Designing a small protein against FlgD

How can one small protein satisfy both greasy helices and the exposed edge of a strand? That is the problem posed by this site on FlgD, a bacterial basal-body rod modification protein. Its helices offer methionine, isoleucine and leucine side chains mixed with polar groups, while its strand offers backbone hydrogen bonds.

The target's sequence: MELPRTGTNTVQNPAGALNAPANDAASLKNEFMTLMIAQIKNQDPTKPLNSAEYISQLAQFSQVESLEGMRKNQSNQMIMMENLGIVQSASLIGKNAMVPVSELQLDNEAVDGKIYLENAVEALDLDIVDAQGQVVHTIQLGAQGVGDIRFTVDPQAFGLTAGKYELKAKATVGENTLVAPTYIKAPIEKIHFSSASGMMMAEMGHGVGVISVLNISEVS

The starting 66-residue minibinder: MFDDDRDFTYEIDIAKDGDFYIFYARIEKDGRVRRIRFEFPDDAEIDDVVELIADLVYALEELMER

Here is the predicted structure of the unmutated complex.
Amino acid sequence: MELPRTGTNTVQNPAGALNAPANDAASLKNEFMTLMIAQIKNQDPTKPLNSAEYISQLAQFSQVESLEGMRKNQSNQMIMMENLGIVQSASLIGKNAMVPVSELQLDNEAVDGKIYLENAVEALDLDIVDAQGQVVHTIQLGAQGVGDIRFTVDPQAFGLTAGKYELKAKATVGENTLVAPTYIKAPIEKIHFSSASGMMMAEMGHGVGVISVLNISEVS
Amino acid sequence: MFDDDRDFTYEIDIAKDGDFYIFYARIEKDGRVRRIRFEFPDDAEIDDVVELIADLVYALEELMER
């Protein structure tokens, strides 16, 4: 592992407005952060720092902080648990996932999705609705059994211009017509965590936007 | 999530650029905001990355403490 390259526009810019604590654990950690940034800035470009050496220096300050911050141990454990989830979620970036949405942004590429059926149906139609509310194409899927029913929205094959669309899956059993849940396969582009909400969010492609990681499935 | 009594909040955004993960941290305390951006290889040891992020978040919070 190479040493992280830190974008230090925050730590290096505390123009003395930051609280400068006394000679305690907070003072030692502030001094460590200053030294770490200085080491990154003054690093010999022909001799990159080994990540193990860098992490070892951080471990020394973490050990001192643990001793001084025992009254904060519960908060430190929460941060560590949150960061474990954050780093593990980072591996999702670049993969695709099924998301439970019915709106998408189409361009020239086909978008895969699915419809979930809790019961067998006699007819399943997927209406593609444009931004004006007009059904511009219908995929007729016929009679279907329980489970996941895959579909592809192909803008070129369907003659659809780039823009926003809504998918409506209409399932018919006898005289009843129900709207079934739809899922769209979209790339995971970014991961976002907020400590205020405690939620891990994924920024998805295809105009899906931001959705909870708890609401994605079938990562591929 | 429900037992969080911290007096600061933080947000982490992660993107990928080639073989590197790009982390952008934003820490807010008492209306003051601090930001840091860093990156590391996508094959880095997970425990080391977790510890680094935690230490950076905590250190930035302490620098912002009164």
């Amino acid at each position: 592992m190479e040493l992280p390259r830190t974008g230090t526009n925050t730590v290096q810019n505390p123009a003395g407005a930051l609280n400068a604590p006394a000679n305690d654990a907070a003072s030692l950690k502030n001094e460590f952060m200053t030294l770490m940034i200085a080491q990154i800035k003054n690093q010999d470009p022909t001799k990159p720092l080994n990540s193990a050496e860098y992490i070892s220096q951080l471990a020394q300050f973490s050990q001192v902080e643990s001793l001084e911050g025992m009254r904060k141990n519960q908060s430190n454990q929460m941060i560590m648990m949150e960061n474990l989830g954050i780093v593990q979620s980072a591996s999702l970036i670049g993969k695709n996932a099924m998301v439970p949405v019915s709106e998408l942004q189409l361009d020239n590429e086909a978008v895969d999705g699915k419809i979930y059926l809790e019961n067998a149906v006699e007819a399943l139609d997927l209406d593609i609705v444009d931004a004006q509310g007009q059904v511009v194409h219908t995929i007729q899927l016929g009679a279907q059994g329980v489970g996941d029913i895959r579909f592809t929205v192909d803008p070129q094959a369907f003659g659809l211009t780039a823009g926003k669309y809504e998918l409506k899956a209409k399932a018919t059993v006898g005289e009843n017509t129900l709207v079934a849940p739809t899922y769209i396969k979209a790339p995971i582009e970014k991961i976002h965590f907020s400590s205020a909400s405690g939620m891990m969010m994924a920024e998805m492609g295809h105009g899906v936007g931001v959705i909870s990681v708890l609401n994605i499935s079938e990562v591929s | 999530m429900f037992d969080d009594d911290r007096d600061f909040t933080y947000e982490i955004d992660i993107a990928k650029d080639g073989d590197f993960y790009i982390f952008y941290a934003r820490i807010e305390k008492d209306g003051r905001v601090r930001r840091i951006r860093f990156e590391f290889p996508d094959d880095a040891e997970i425990d080391d990355v977790v510890e680094l992020i935690a230490d950076l978040v905590y250190a930035l919070e302490e620098l912002m403490e009164r």

At the outset, the binder's first strand pairs with the target's Ile191, Phe193 and Ser195, and the binder's helix lies against the target's Ile79, Met80 and Val87. All structures and binding effects here are model predictions, and experiments might show something different. Each round mutates the binder and compares the result with the running best, which changes only where stated.

1. What do Y58M and E62D do in the binder's helix? The pair ranks about level with the start. Tyr58 rests against the target's Asn76 and Ile79, whereas Met58 keeps only Ile79. Neither acid at position 62 finds a lasting partner.

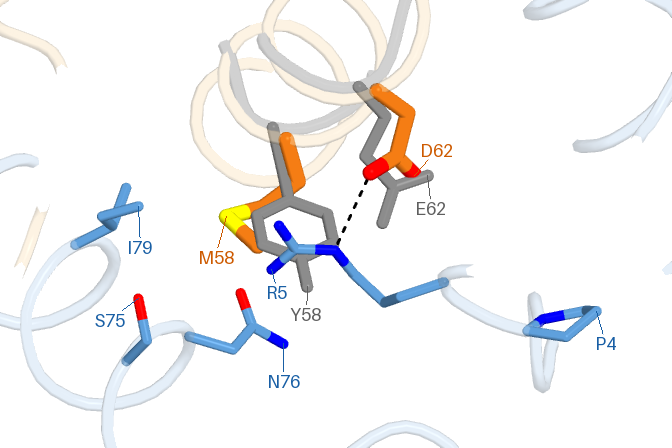
Y58M and E62D, with old side chains in gray, new ones in orange and target residues, including Asn76 and Ile79, in blue. Only one of the repeated predictions is pictured each time, with dashes for its possible hydrogen bonds; some don't hold up in repeat predictions, and the text doesn't count them.

2. How does R37Y, in the third strand, fare? Predicted affinity is essentially unchanged. Arg37 has no stable contact, while Tyr37 lies against the target's Pro45 and Pro48 and forms hydrogen bonds involving backbone with Gln43 and Leu49. These additions bring no evident benefit.

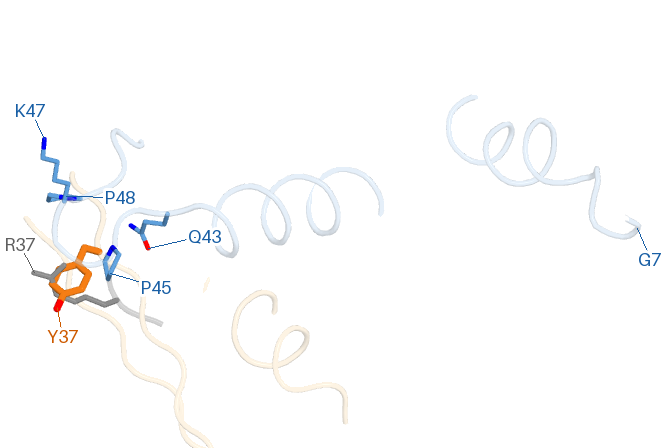
R37Y with the target's Gln43, Pro45 and Pro48.

3. What if Y58M comes with the third-strand mutation F38V? The combination is predicted to be tolerated. Met58 now meets the target's Ser75, Asn76 and Ile79, and Val38 grazes Pro48, Leu49 and Ser51, where Phe38 had no regular partner. Position 58 apparently does not require a ring.

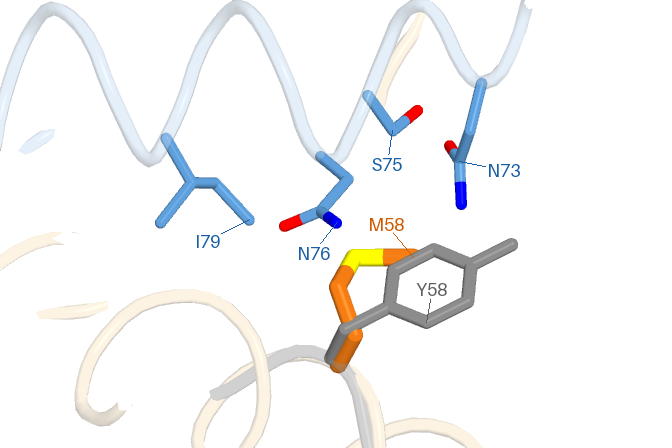
Y58M with the target's Ser75, Asn76 and Ile79.

4. What follows from I14V, which removes one carbon in the first strand? The design is predicted to bind better and becomes the running best. Ile14 touches the target's Ile86, Ala90, Ile93 and Ile191. Val14 keeps only the Ile93 packing and the backbone bond to Ile191. The binder also repositions, bringing its Tyr21 against the target's Ile93 and its Leu52 against the target's Met33, so the smaller side chain may allow a better overall fit.

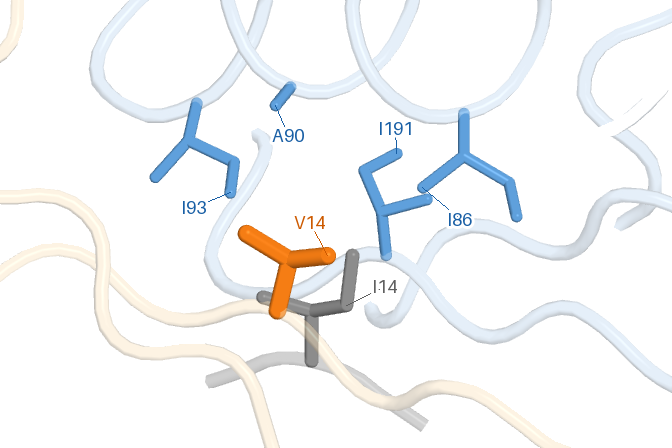
I14V with the target's Ile86, Ala90, Ile93 and Ile191.

5. What about the same trim nearby, I12V, together with R66Q at the chain's end? The ranking hardly moves. Like isoleucine, Val12 touches the target's Ile86 and pairs with the backbone of Phe193. Position 66 has no steady partner before or after.

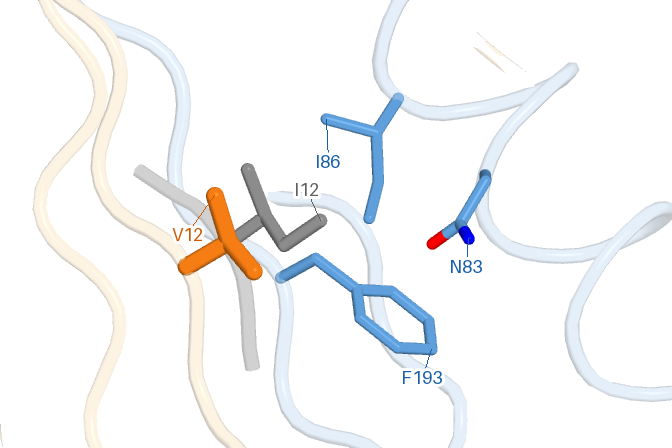
I12V with the target's Asn83, Ile86 and Phe193.

6. What does R6Y do in the opening loop? Predicted affinity is lower. Arg6 lies along the target's Ile79 and forms a salt bridge with Glu82, while Tyr6 only brushes Met78 and Glu82. Losing the charge pair is a plausible cause.

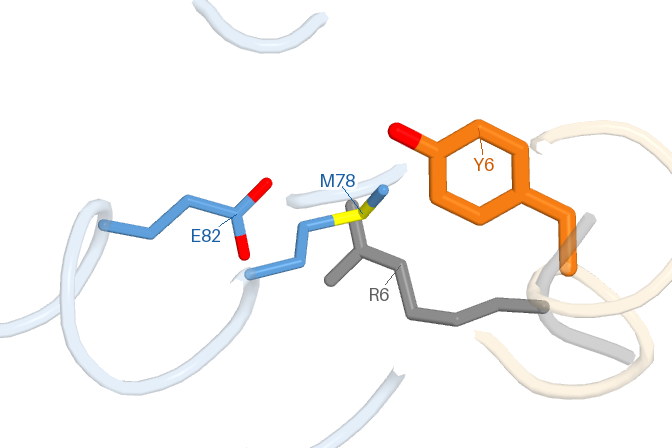
R6Y with the target's Met78 and Glu82.

7. How do D5F in that loop and I46T in the helix fare together? They make little difference to the score. Position 5 trades a hydrogen bond to the target's Ser75 for contact with Gln74. Thr46, though smaller and more polar than isoleucine, still reaches the target's Val87.

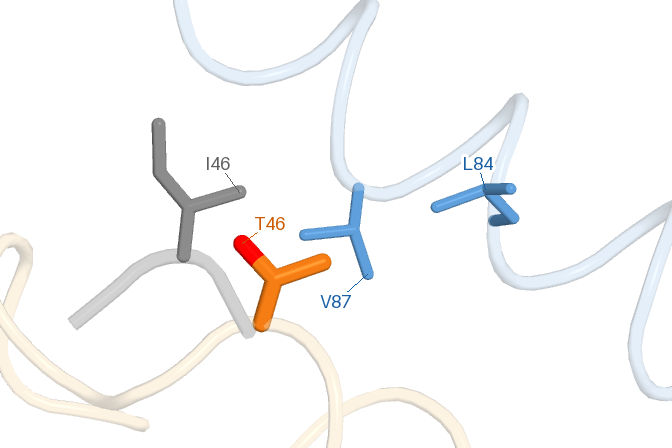
I46T with the target's Leu84 and Val87.

8. What happens when E62Q removes a charge late in the helix? The mutation is predicted to be neutral. Neither Glu62 nor Gln62 consistently engages the target, which may explain the indifference.

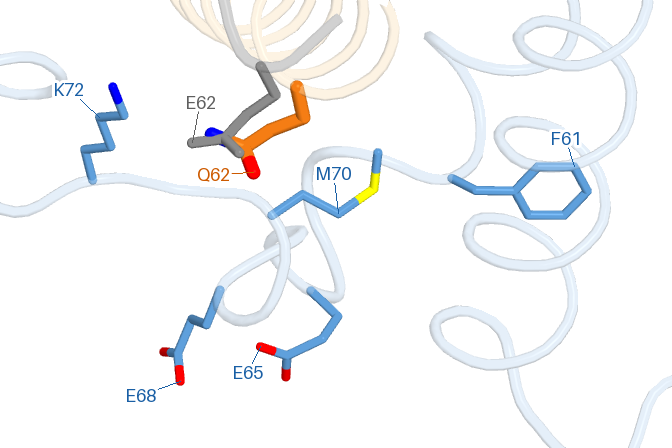
E62Q with the target's Phe61, Glu65, Glu68, Met70 and Lys72.

9. How does R6Y behave alongside R66Q? The pair is inferior by the score. Position 66 remains unengaged. Tyr6 lies against the target's Met78 and Ile79 and hydrogen-bonds to Glu82, but a neutral hydroxyl seems a poor substitute for arginine's positive charge.

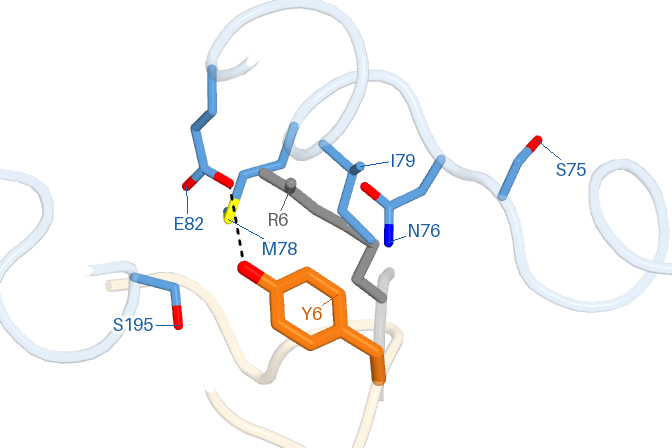
R6Y with the target's Met78, Ile79 and Glu82.

10. And R6Y with A54F, in the middle of the helix? This design ranks worse. Ala54 only skims the target, whereas Phe54 spreads over its Met70, Asn76, Ile79 and Met80. Tyr6 again swaps the salt bridge with the target's Glu82 for a hydrogen bond. Since R6Y ranks worse by itself, this round says little about Phe54.

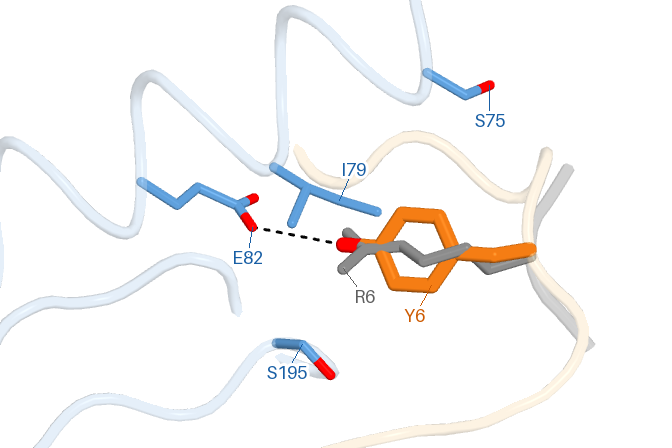
R6Y with the target's Ser75, Ile79, Glu82 and Ser195.

11. What comes of F40P in the third strand and L60Y in the helix? Together they are predicted to be damaging. Position 40 stays clear of the target and Tyr60 gains contact with the target's Ile40, while the binder's Glu51 loses its salt bridge to the target's Lys29. Proline lacks a backbone NH and may disturb the binder's sheet, but neither mutation is tested alone.

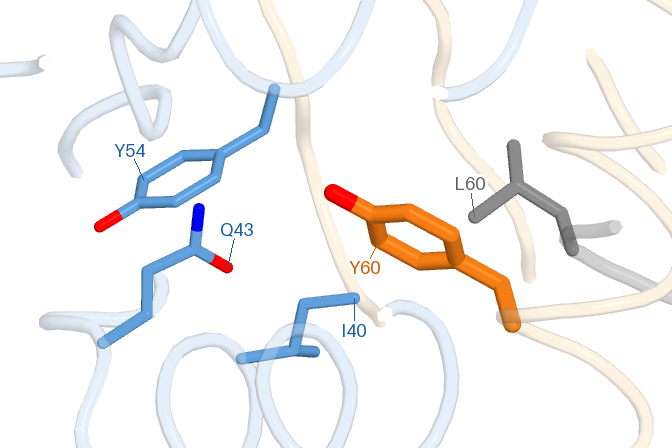
L60Y with the target's Ile40, Gln43 and Tyr54.

12. What if F2Q and F40Q replace phenylalanines in the opening loop and third strand? Predicted affinity is higher, and both mutations join the running best. Gln2 gives up the contacts of Phe2 with the target's Met78 and Met81, and position 40 has no steady partner either way. As the binder resettles, its Phe38 and Leu52 meet the target's Ile55. The local contacts do not explain the gain, and neither mutation can be credited separately.

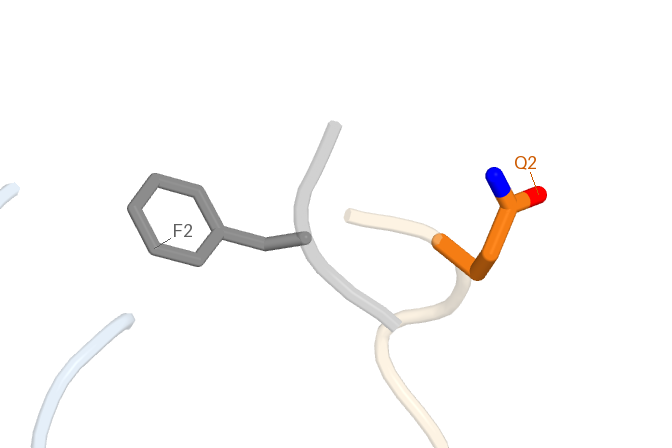
F2Q, with no target residue close enough to be drawn.

13. How does the interface respond to I12W and F38I, both in strands? The design is predicted to bind far worse. Trp12 keeps the contact with the target's Ile86 and the backbone bond to Phe193, and reaches further to Gly85, Ser89, Ile191 and Met200. However, the binder's Asp13 loses its hydrogen bond to the target's His192, and Ile38 lacks the contact Phe38 makes with the target's Ile55. The bulky indole may push the strand out of place, although F38I could contribute.

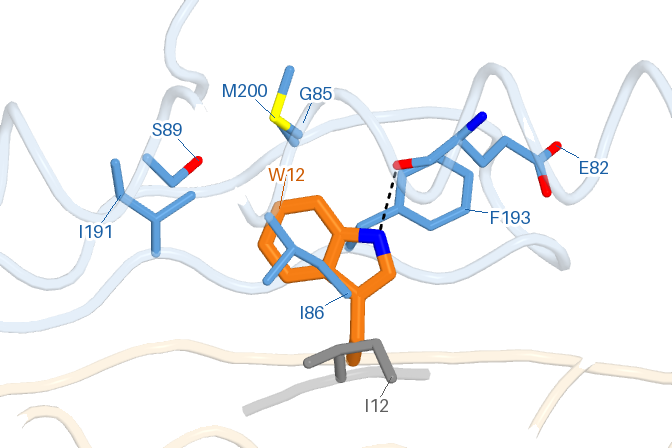
I12W with the target's Ile86, Ser89, Ile191, Phe193 and Met200.

14. What about T9S in the first strand with R66Y at the end? The score is about the same. Thr9 rests on the target's Ala196, while Ser9 only grazes it and Ser195. Tyr66 lightly touches the target's Lys41. The threonine's methyl group appears dispensable.

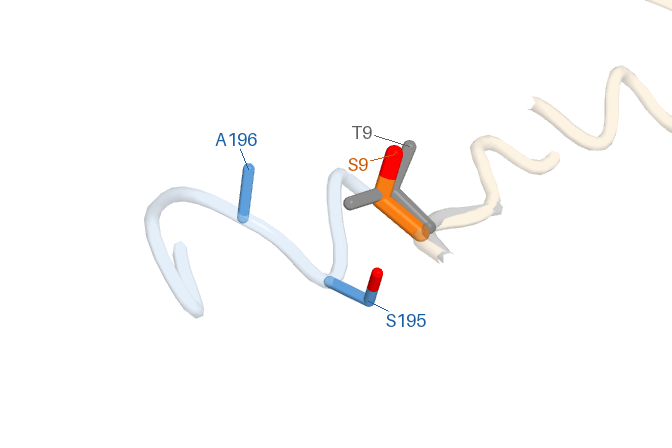
T9S with the target's Ser195 and Ala196.

15. What do the conservative mutations D3E and Y58F bring? Predicted binding stays much as it is. The previously unengaged loop position 3 now brushes the target's Gln74. Phe58, lacking tyrosine's hydroxyl, stays on the target's Asn76 but leaves Ile79.

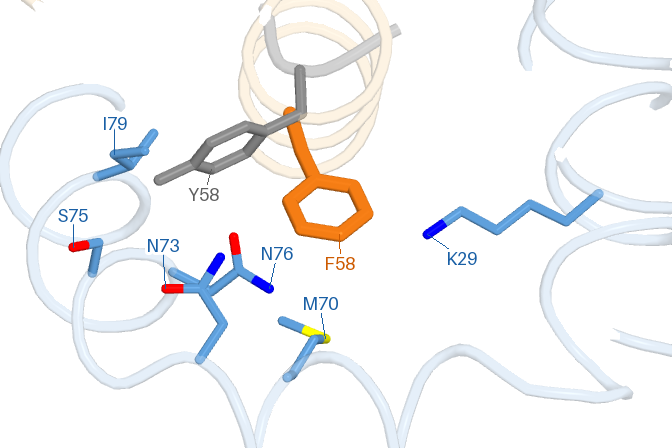
Y58F with the target's Ser75, Asn76 and Ile79.

16. How do the helix mutations E51Q and A54F fare together? The pair is superior by the score and is carried forward. Ala54 touches only the target's Met80, while Phe54 covers Asn76, Ile79 and Met80. Position 51 moves from the target's Met80 to its Ser62 and Ser66, and the binder's Asp48 gains a hydrogen bond to the target's Gln63. A ring on a largely greasy patch and a neutral amide beside serines both make chemical sense, but their contributions cannot be separated.

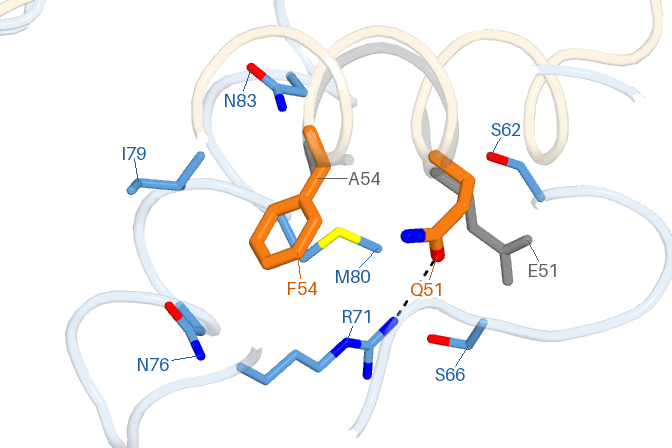
A54F and E51Q with the target's Ser62, Ser66, Asn76, Ile79 and Met80.

17. What does R6Y do in this updated design? It is predicted to bind worse. Tyr6 nestles among the target's Ser75, Met78, Ile79 and Ser195 and hydrogen-bonds to Glu82. Even this broader contact apparently cannot replace the salt bridge made by Arg6.

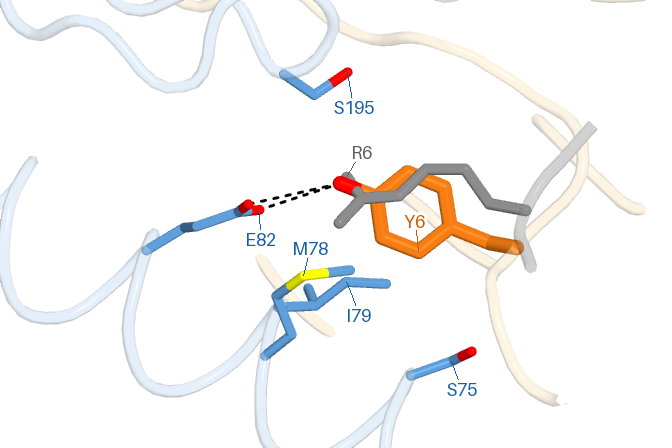
R6Y with the target's Ser75, Met78, Ile79, Glu82 and Ser195.

18. What happens when Q2P stiffens the opening loop? The mutation is predicted to be tolerated, with no clear gain. Gln2 only skims the target's Gln74, so little is lost when Pro2 finds no partner.

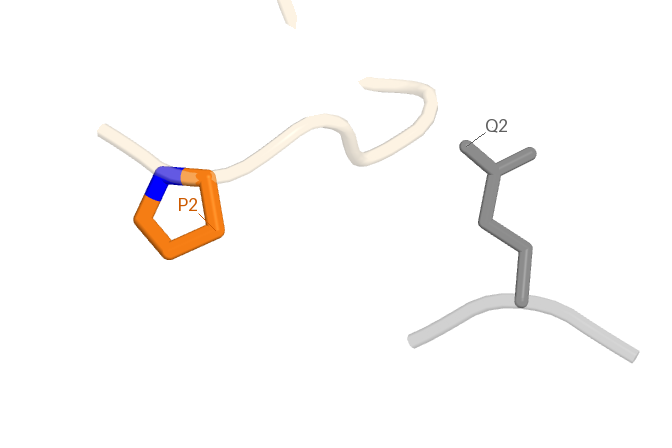
Q2P, with no target residue near enough to be shown.

The overall best is the design from round 16, carrying F2Q, I14V, F40Q, E51Q and A54F. It ranks far better than the start, and its interface is predicted with confidence.

Its sequence: MQDDDRDFTYEIDVAKDGDFYIFYARIEKDGRVRRIRFEQPDDAEIDDVVQLIFDLVYALEELMER

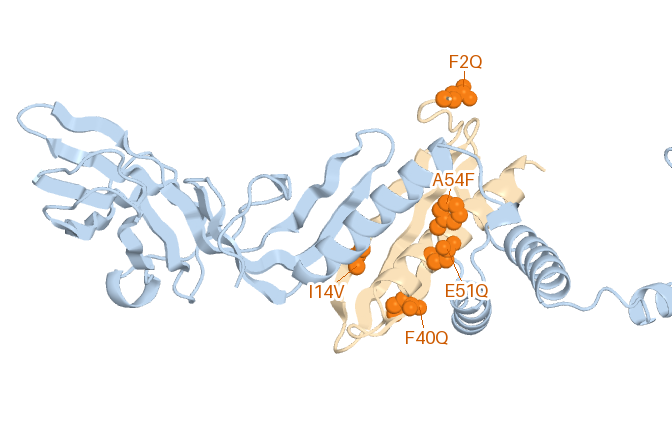
The final complex, with the target in pale blue, the binder in pale orange and side chains that differ from the start as orange spheres.

What does this target want? The predictions favor a binder strand whose positions 10, 12 and 14 pair with the backbone of the target's Ser195, Phe193 and Ile191. Modest branched side chains suit this strand: isoleucine or valine at 12, and valine at 14. They also favor Arg6 opposite the target's Glu82, which the binder's Tyr10 hydrogen-bonds to as well.

On the helix, the favored design sets Val49, Val50 and Phe54 against the target's hydrophobic face from Ile79 to Val87, with polar Asp48, Gln51 and Asp55 toward the target's Ser62, Gln63 and Ser66. Gln51 and Phe54 are supported only as a pair, as are Gln2 and Gln40. Binder positions 58, 62 and 66 appear forgiving of the substitutions tried.

The predictions argue against tyrosine at position 6, against F40P with L60Y, and most strongly against I12W with F38I. Extra contact alone is no guide to predicted affinity here, and it seems to help only when the strand pairing and the salt bridge to the target's Glu82 remain undisturbed.